The target is a BON domain-containing protein from an Armatimonadota bacterium.

Target sequence: MHKLRDKAITDIVRSRLSEDQDTSGQTIDVTVTEGDLFLVGWCDSTDQKISAVRIAKGAHGVRTVINNIRVRPAPRQSI

Starting nanobody: QVQLVESGGGLVQPGRSLRLSCAASGYTLSGEVVAWYRQAPGKQRELVASILGDDQTNYADSVKGRFTISRDNGKNTVYLQMNSLKPEDTAVYYCNVPAGDYWGQGTQVTVSS

The two are predicted to dock like this:
């Protein structure tokens, strides 16, 4: 059963995201299914999104990263 | 109780089309990541397509341009339109919701002369 392996990957990636300066404090969820890693959530910049994807791809056992991290729009100055 | 039910599989000739459906009960698919996987005999289960919470879509390279995933939130159903089918597409196709690790029972697709 791959469920234990998927959980281990999930735990490692979540830990690395929380430790990294670019991704810590961002609202990013990680789910792993059959070695395919799904990133869902929000961050403040494209650079932070790129960092999260790099961290996820670097974990042993990940075969695919599906990125659904959205970048928050800049605050508007209008009404 | 969550249930995912796939339908629409069958035996077809190469070059034909099929549309698979995944209907959910006990779980709302709107806003969720939903994926189609397939597994041929003796092979690992592979990700075919996914539709994300914001309706962005992703496809395996082997199916790009031929398969389209879509969602009908009013019917709590996700579809996989499979065009230009090839013998290599022969597999059991599974609907999956990663967040809850929910899987359907699968629907067989066989593409043969």
């Amino acid at each position: 059963m791959h469920k234990l392996r998927d959980k281990a990957i999930t735990d490692i990636v979540r830990s690395r995201l929380s430790e990294d300066q670019d991704t810590s404090g961002q609202t990013i969820d990680v789910t792993v299914t059959e070695g395919d890693l799904f990133l869902v959530g929000w961050c403040d910049s494209t650079d932070q999104k790129i960092s999260a994807v790099r961290i996820a791809k670097g974990a042993h056992g990940v075969r695919t990263v599906i990125n659904n991290i959205r970048v928050r729009p800049a605050p508007r100055q209008s009404i | 109780q969550v249930q995912l039910v796939e339908s629409g599989g069958g035996l077809v000739q190469p070059g034909r089309s099929l549309r698979l459906s995944c209907a959910a009960s006990g779980y709302t698919l709107s806003g969720e990541v939903v994926a189609w996987y397939r597994q041929a005999p003796g092979k690992q289960r592979e990700l075919v397509a996914s539709i994300l919470g914001d309706d962005q879509t992703n496809y395996a390279d082997s199916v790009k341009g031929r398969f389209t995933i879509s969602r009908d939130n009013g019917k709590n159903t996700v579809y996989l339109q499979m065009n230009s089918l090839k013998p290599e597409d022969t597999a059991v196709y599974y609907c999956n919701v990663p967040a809850g690790d929910y899987w359907g029972q699968g629907t067989q697709v066989t593409v043969s002369s």

Every structure and binding effect described here is computed rather than measured.

We begin with N58->R in the binder's CDR2, numbering sequentially along each chain. The asparagine rests against the target's I66. This change is predicted to be harmless but no help, so the starting design remains the incumbent, our best so far. The arginine only grazes the target's I66 and N67, and apparently finds no partner for its charge.

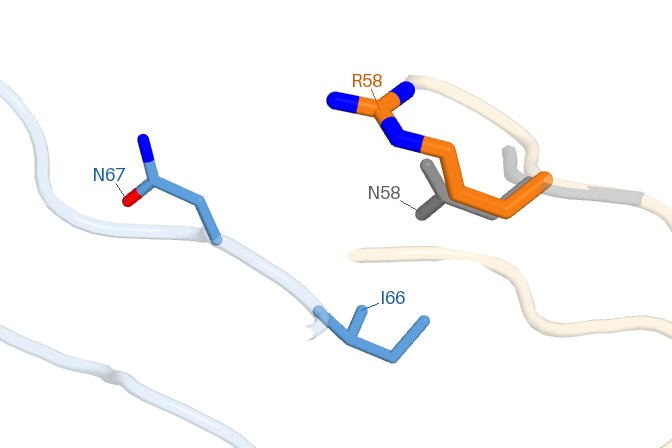
N58->R beside target I66 and N67, with the old side chain gray, the new one orange and target residues blue. In every panel, a dashed line is a polar contact in that particular model; the text goes by what most predictions agree on, which may be fewer bonds.

The next mutant makes two changes in CDR3, N96->R and D101->I. N96 just brushes the target's T33, while D101 forms a salt bridge with K3 on a target helix. The calculation strongly disfavors the pair and cannot place the binder reliably. Losing the bridge may matter, as may fitting in a long, positive side chain, but we cannot separate the two.

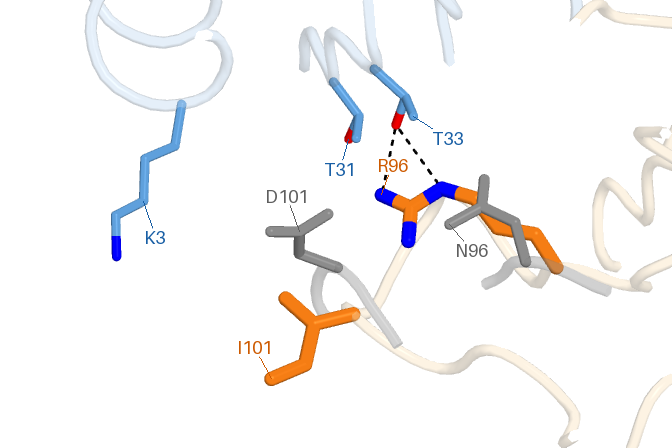
N96->R and D101->I, with target K3, T31 and T33.

Now D101->F changes only the aspartate that pairs with the target's K3. It is predicted to be harmful. The phenylalanine makes just a glancing contact with the target's V32, probably poor compensation for a pair of opposite charges.

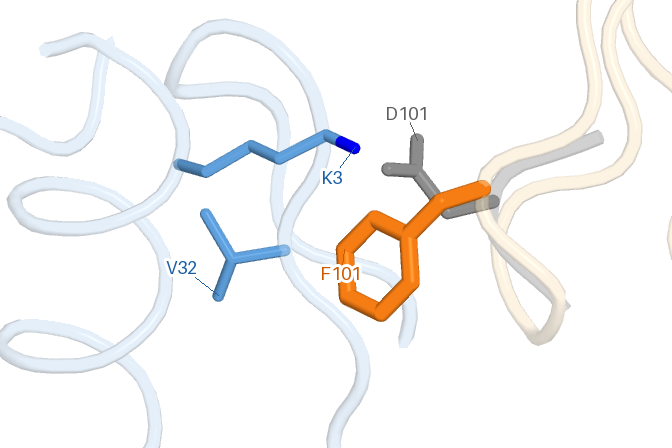
D101->F, with target K3 and V32.

Still on the starting design, we combine L29->F in CDR1 with N58->Y in CDR2. L29 has no consistent contact with the target, and N58 lies against its I66. This mutant is favored by the calculation and becomes the incumbent. F29 also lacks a lasting contact, whereas Y58 covers the target's T64 as well as I66. A broad ring lying across two strand side chains is a plausible explanation, although neither change is tested alone.

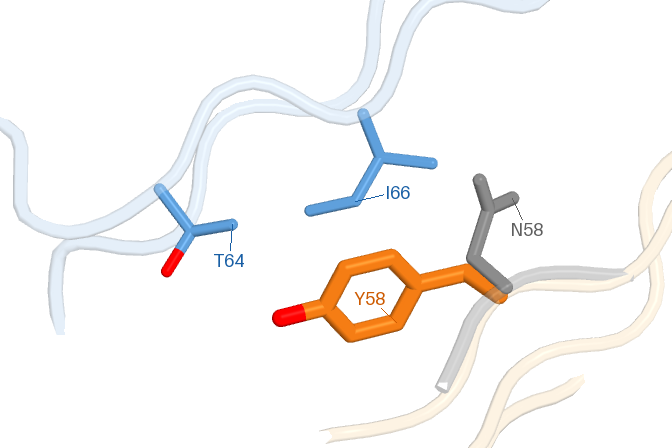
N58->Y, with target T64 and I66.

In CDR1, V33->N replaces a valine that sits against the target's F38. The calculation disfavors it. The asparagine only skims the target's F38, V40 and N68. Elsewhere, the binder's W103 gains contact with target E34, and its P98 loses contact with target T31. A polar amide is likely a poorer neighbor for the F38 ring than a compact hydrocarbon.

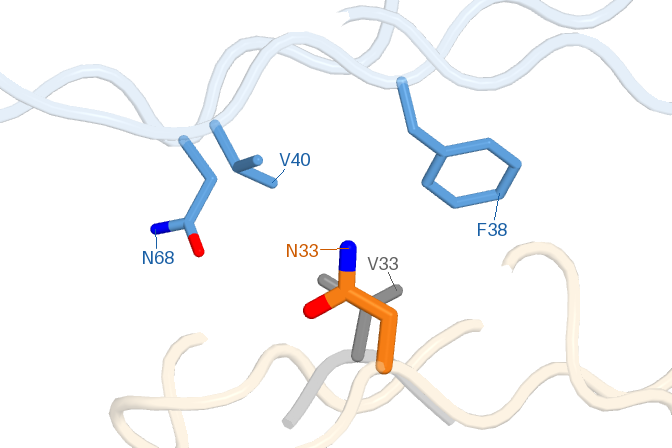
V33->N, with target F38, V40 and N68.

Consider L52->V in CDR2 together with P98->F in CDR3. The leucine touches the target's I66 and N68, and the proline its T31 and F38. Together they are predicted to be harmful. V52 meets the target's V40, but F98 finds no stable partner. CDR2 also trades contacts: G53 and D54 lose their hydrogen bonds to target N68, and D54 leaves target R70, while S50 meets target F38, D55 forms a salt bridge with R70, and Q56 bonds to the N68 backbone. Either change could be responsible for the setback.

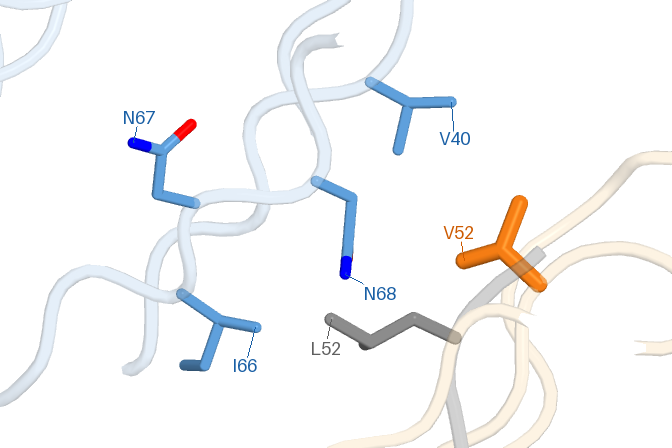
L52->V, with target V40, I66, N67 and N68.

D54->T alters a CDR2 aspartate that hydrogen-bonds to the target's N68 and leans on its R70. This mutant is disfavored. Threonine keeps the R70 contact but drops the hydrogen bond, which suggests that the bond is useful in the loop's present arrangement.

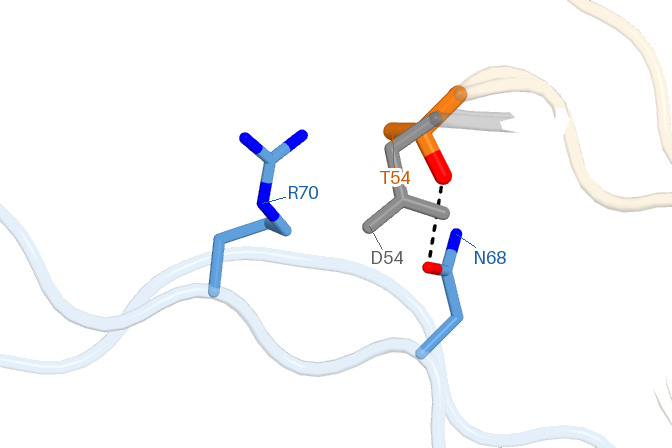
D54->T, with target N68 and R70.

In CDR3, P98->W puts tryptophan where proline nestles against the target's T31 and F38. The change is predicted to be very harmful, and no dependable binding arrangement emerges. The large indole may not fit, and the loop may also miss the backbone constraint that proline supplies.

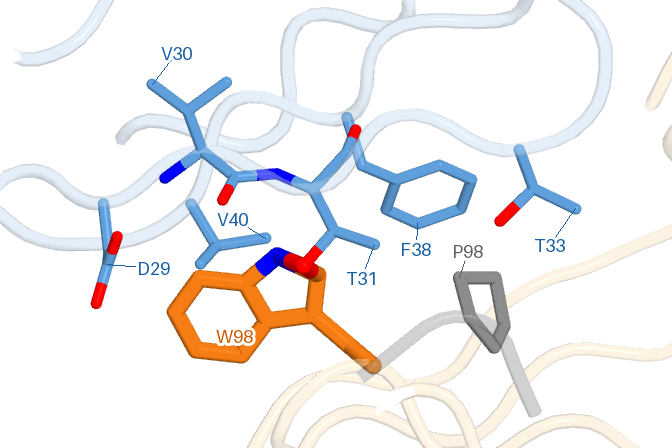
P98->W, with target D29, V30, T31, T33, F38 and V40.

With L52->Y, we return to the CDR2 leucine that contacts the target's I66 and N68. This one is predicted to be helpful, and we carry it forward. Tyrosine lies against the target's V40 and N68. The binder's Q56 now touches N68 and hydrogen-bonds to target R70, while G53 and D54 give up their bonds to N68 and D54 leaves R70. Farther away, the binder's W103 picks up target E34. The gain may reflect both the ring's broad surface and the reorganized contacts around it.

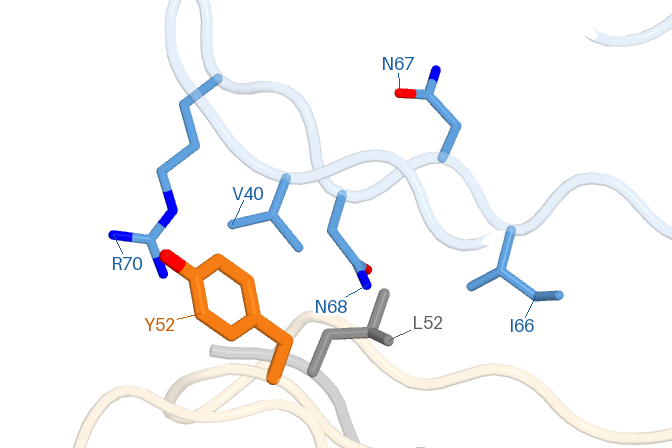
L52->Y, with target V40, I66, N67, N68 and R70.

Y52->E then exchanges that ring, resting on the target's V40 and N68, for an acid. The calculation strongly disfavors the swap. Glutamate keeps N68 and forms a salt bridge with target R70, but loses V40. The binder's Q56 also loses its bond to R70, and its P98 loses target T31. A new charge pair apparently cannot make up for the lost packing and disturbed neighbors.

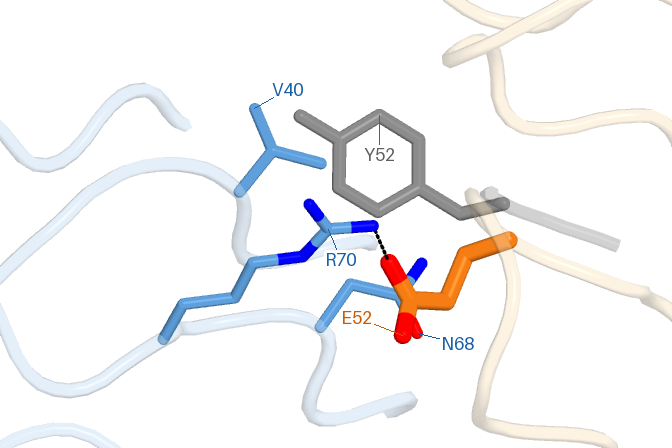
Y52->E, with target V40, N68 and R70.

The following mutant pairs Y58->W in CDR2 with N96->D in CDR3. Y58 covers the target's T64 and I66, and N96 lightly meets its T33. The predicted harm is large, and the binder's placement becomes uncertain. The bigger ring might crowd its site, or the new negative charge might be poorly accommodated, but there are no reliable contacts to decide the matter.

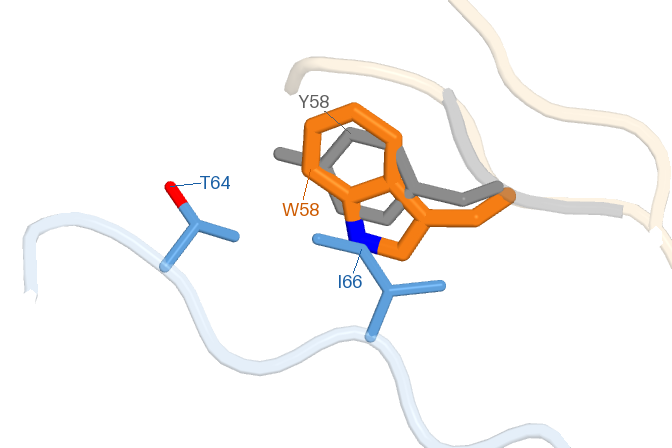
Y58->W, with the mutant laid onto the incumbent's pose beside target T64 and I66.

P98->L gives CDR3 a flexible, aliphatic side chain in place of the proline against the target's T31 and F38. It is heavily disfavored. The binder docks differently, with L98 against the target's T27, I28, D29 and G41. Hydrophobic character alone therefore seems insufficient here, and proline's compact shape or rigidity probably supports the original fit.

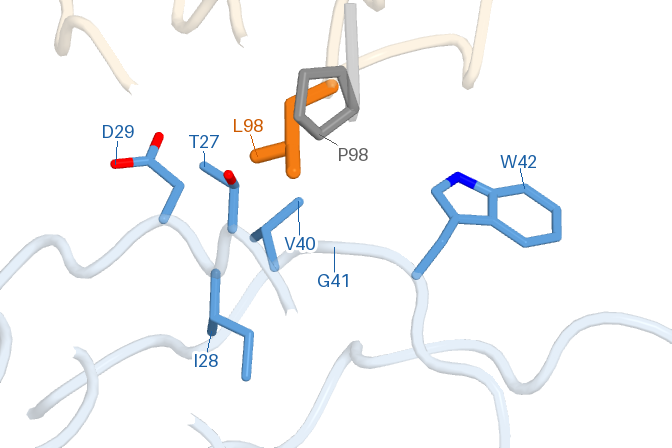
P98->L, with the old binder laid onto the mutant's pose near target T27, I28, D29, V40, G41 and W42.

Next is S50->Y in CDR2, where serine makes only faint contact with the target's F38 and I66. Tyrosine is predicted to be very harmful, leaving no trustworthy model of the complex. The serine's light touch may conceal a space too tight for a ring.

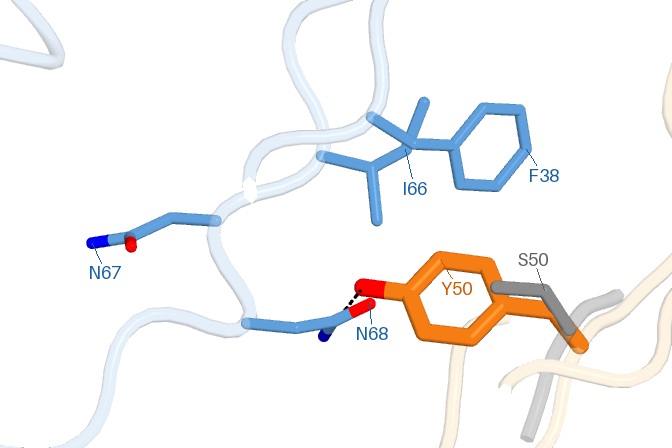
S50->Y, with target F38, I66, N67 and N68.

V33->S puts a small, polar residue in place of the CDR1 valine on the target's F38. This mutant is strongly disfavored by the calculation. Serine hydrogen-bonds to the target's N68 but gives up the packing against F38. Taken with the earlier asparagine, that suggests the position needs nonpolar contact more than a hydrogen bond.

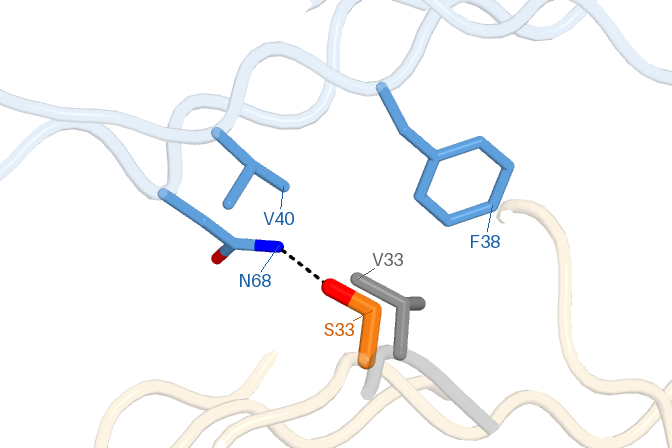
V33->S, with target F38, V40 and N68.

S50->L brings a branched hydrocarbon to the CDR2 site where serine grazes the target's F38 and I66. It is predicted to be severely harmful, and the calculation settles on no convincing pose. Leucine would suit those neighbors chemically, so the likeliest problem is one it shares with tyrosine, its size.

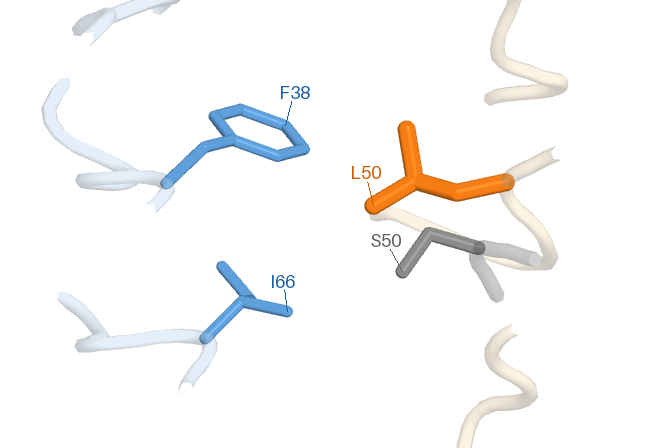
S50->L, with target F38 and I66.

Also in CDR2, Q56->M replaces the glutamine that touches the target's N68 and hydrogen-bonds to its R70. The calculation favors this mutant, making it the incumbent. Methionine lies along both N68 and R70, and the binder's framework Y37 gains packing against target D36. Arginine has a hydrocarbon stem as well as a charged tip, and a flexible nonpolar neighbor may serve it better here than the hydrogen bond does.

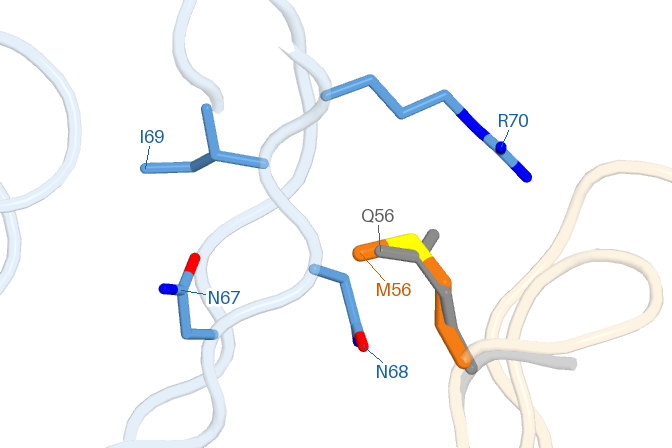
Q56->M, with target N67, N68, I69 and R70.

N96->S shortens the CDR3 asparagine that brushes the target's T33. The predicted effect is neutral, and the incumbent stays. Serine has no persistent target contact, and the binder's Y37 loses its packing against T33. The asparagine side chain seems to contribute little.

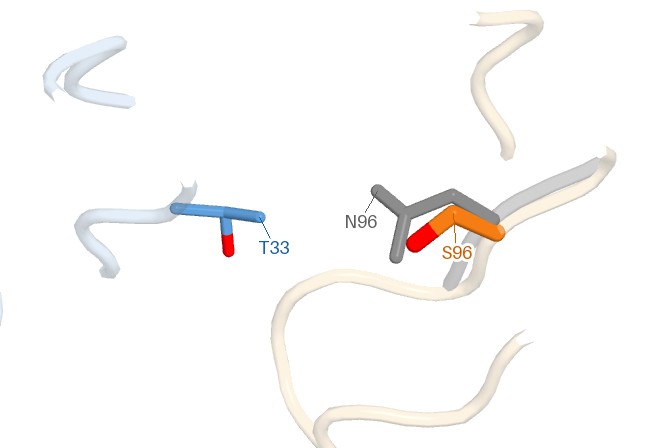
N96->S, with target T33.

Now take D54->E and D55->H together in CDR2. In the incumbent, D54 no longer holds a regular target contact, and D55 only just reaches the target's R70. The pair is predicted to be harmless, with no gain, and is not kept. Neither new residue engages the target consistently, which probably explains the indifference.

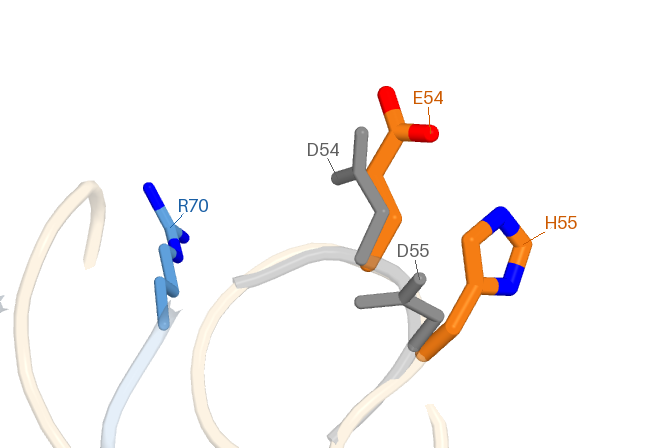
D54->E and D55->H, with target R70.

The best design overall thus carries L29->F, L52->Y, Q56->M and N58->Y. The calculation strongly favors it over the starting nanobody and models its interface with confidence.

Final sequence: QVQLVESGGGLVQPGRSLRLSCAASGYTFSGEVVAWYRQAPGKQRELVASIYGDDMTYYADSVKGRFTISRDNGKNTVYLQMNSLKPEDTAVYYCNVPAGDYWGQGTQVTVSS

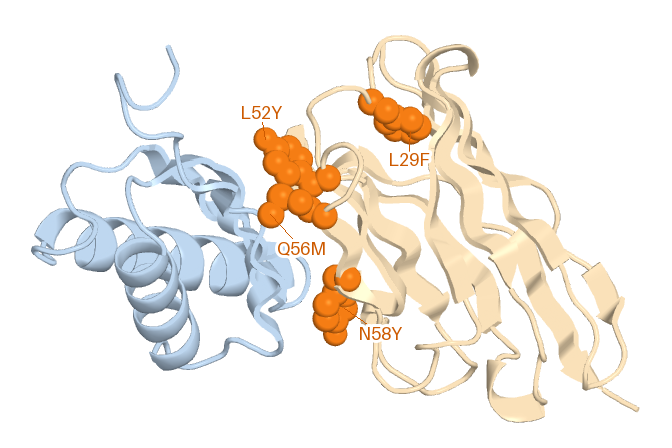
The whole final complex, with the target pale blue, the binder pale orange and side chains that differ from the start as orange spheres.

So what does this target want from a binder? The predictions favor close packing across its exposed strands, with substantial side chains along CDR2. That means tyrosine at binder position 52 against the target's V40 and N68, and methionine at 56 against its N68 and R70. Tyrosine at 58 over the target's T64 and I66 probably helps too, though its effect is never separated from that of the binder's F29.

Around the target's F38, the predictions favor compact binder residues: a nonpolar valine at 33, a small serine at 50 and proline at 98. They also favor keeping aspartate at 101, opposite the target's K3.

The binder's framework supplies the rest of the modelled interface, although no mutant tests it. Y37 hydrogen-bonds to the target's D36 and the backbone of its T33, and R45 makes a backbone hydrogen bond with its R63. L47 rests against the target's D36, F38 and I66, and W103 against its T33 and E34.

In the binder, the predictions argue against polar replacements at 33, added bulk at 50 or 98, glutamate at 52, and giving up the charge at 101. Serine is tolerated at 96. Position 54 seems to depend on context: threonine is disfavored while the aspartate bonds to the target's N68, but glutamate, alongside histidine at 55, is tolerated once that bond is gone. On this surface, the predictions favor preserving a snug fit over trading it for a new hydrogen bond or salt bridge.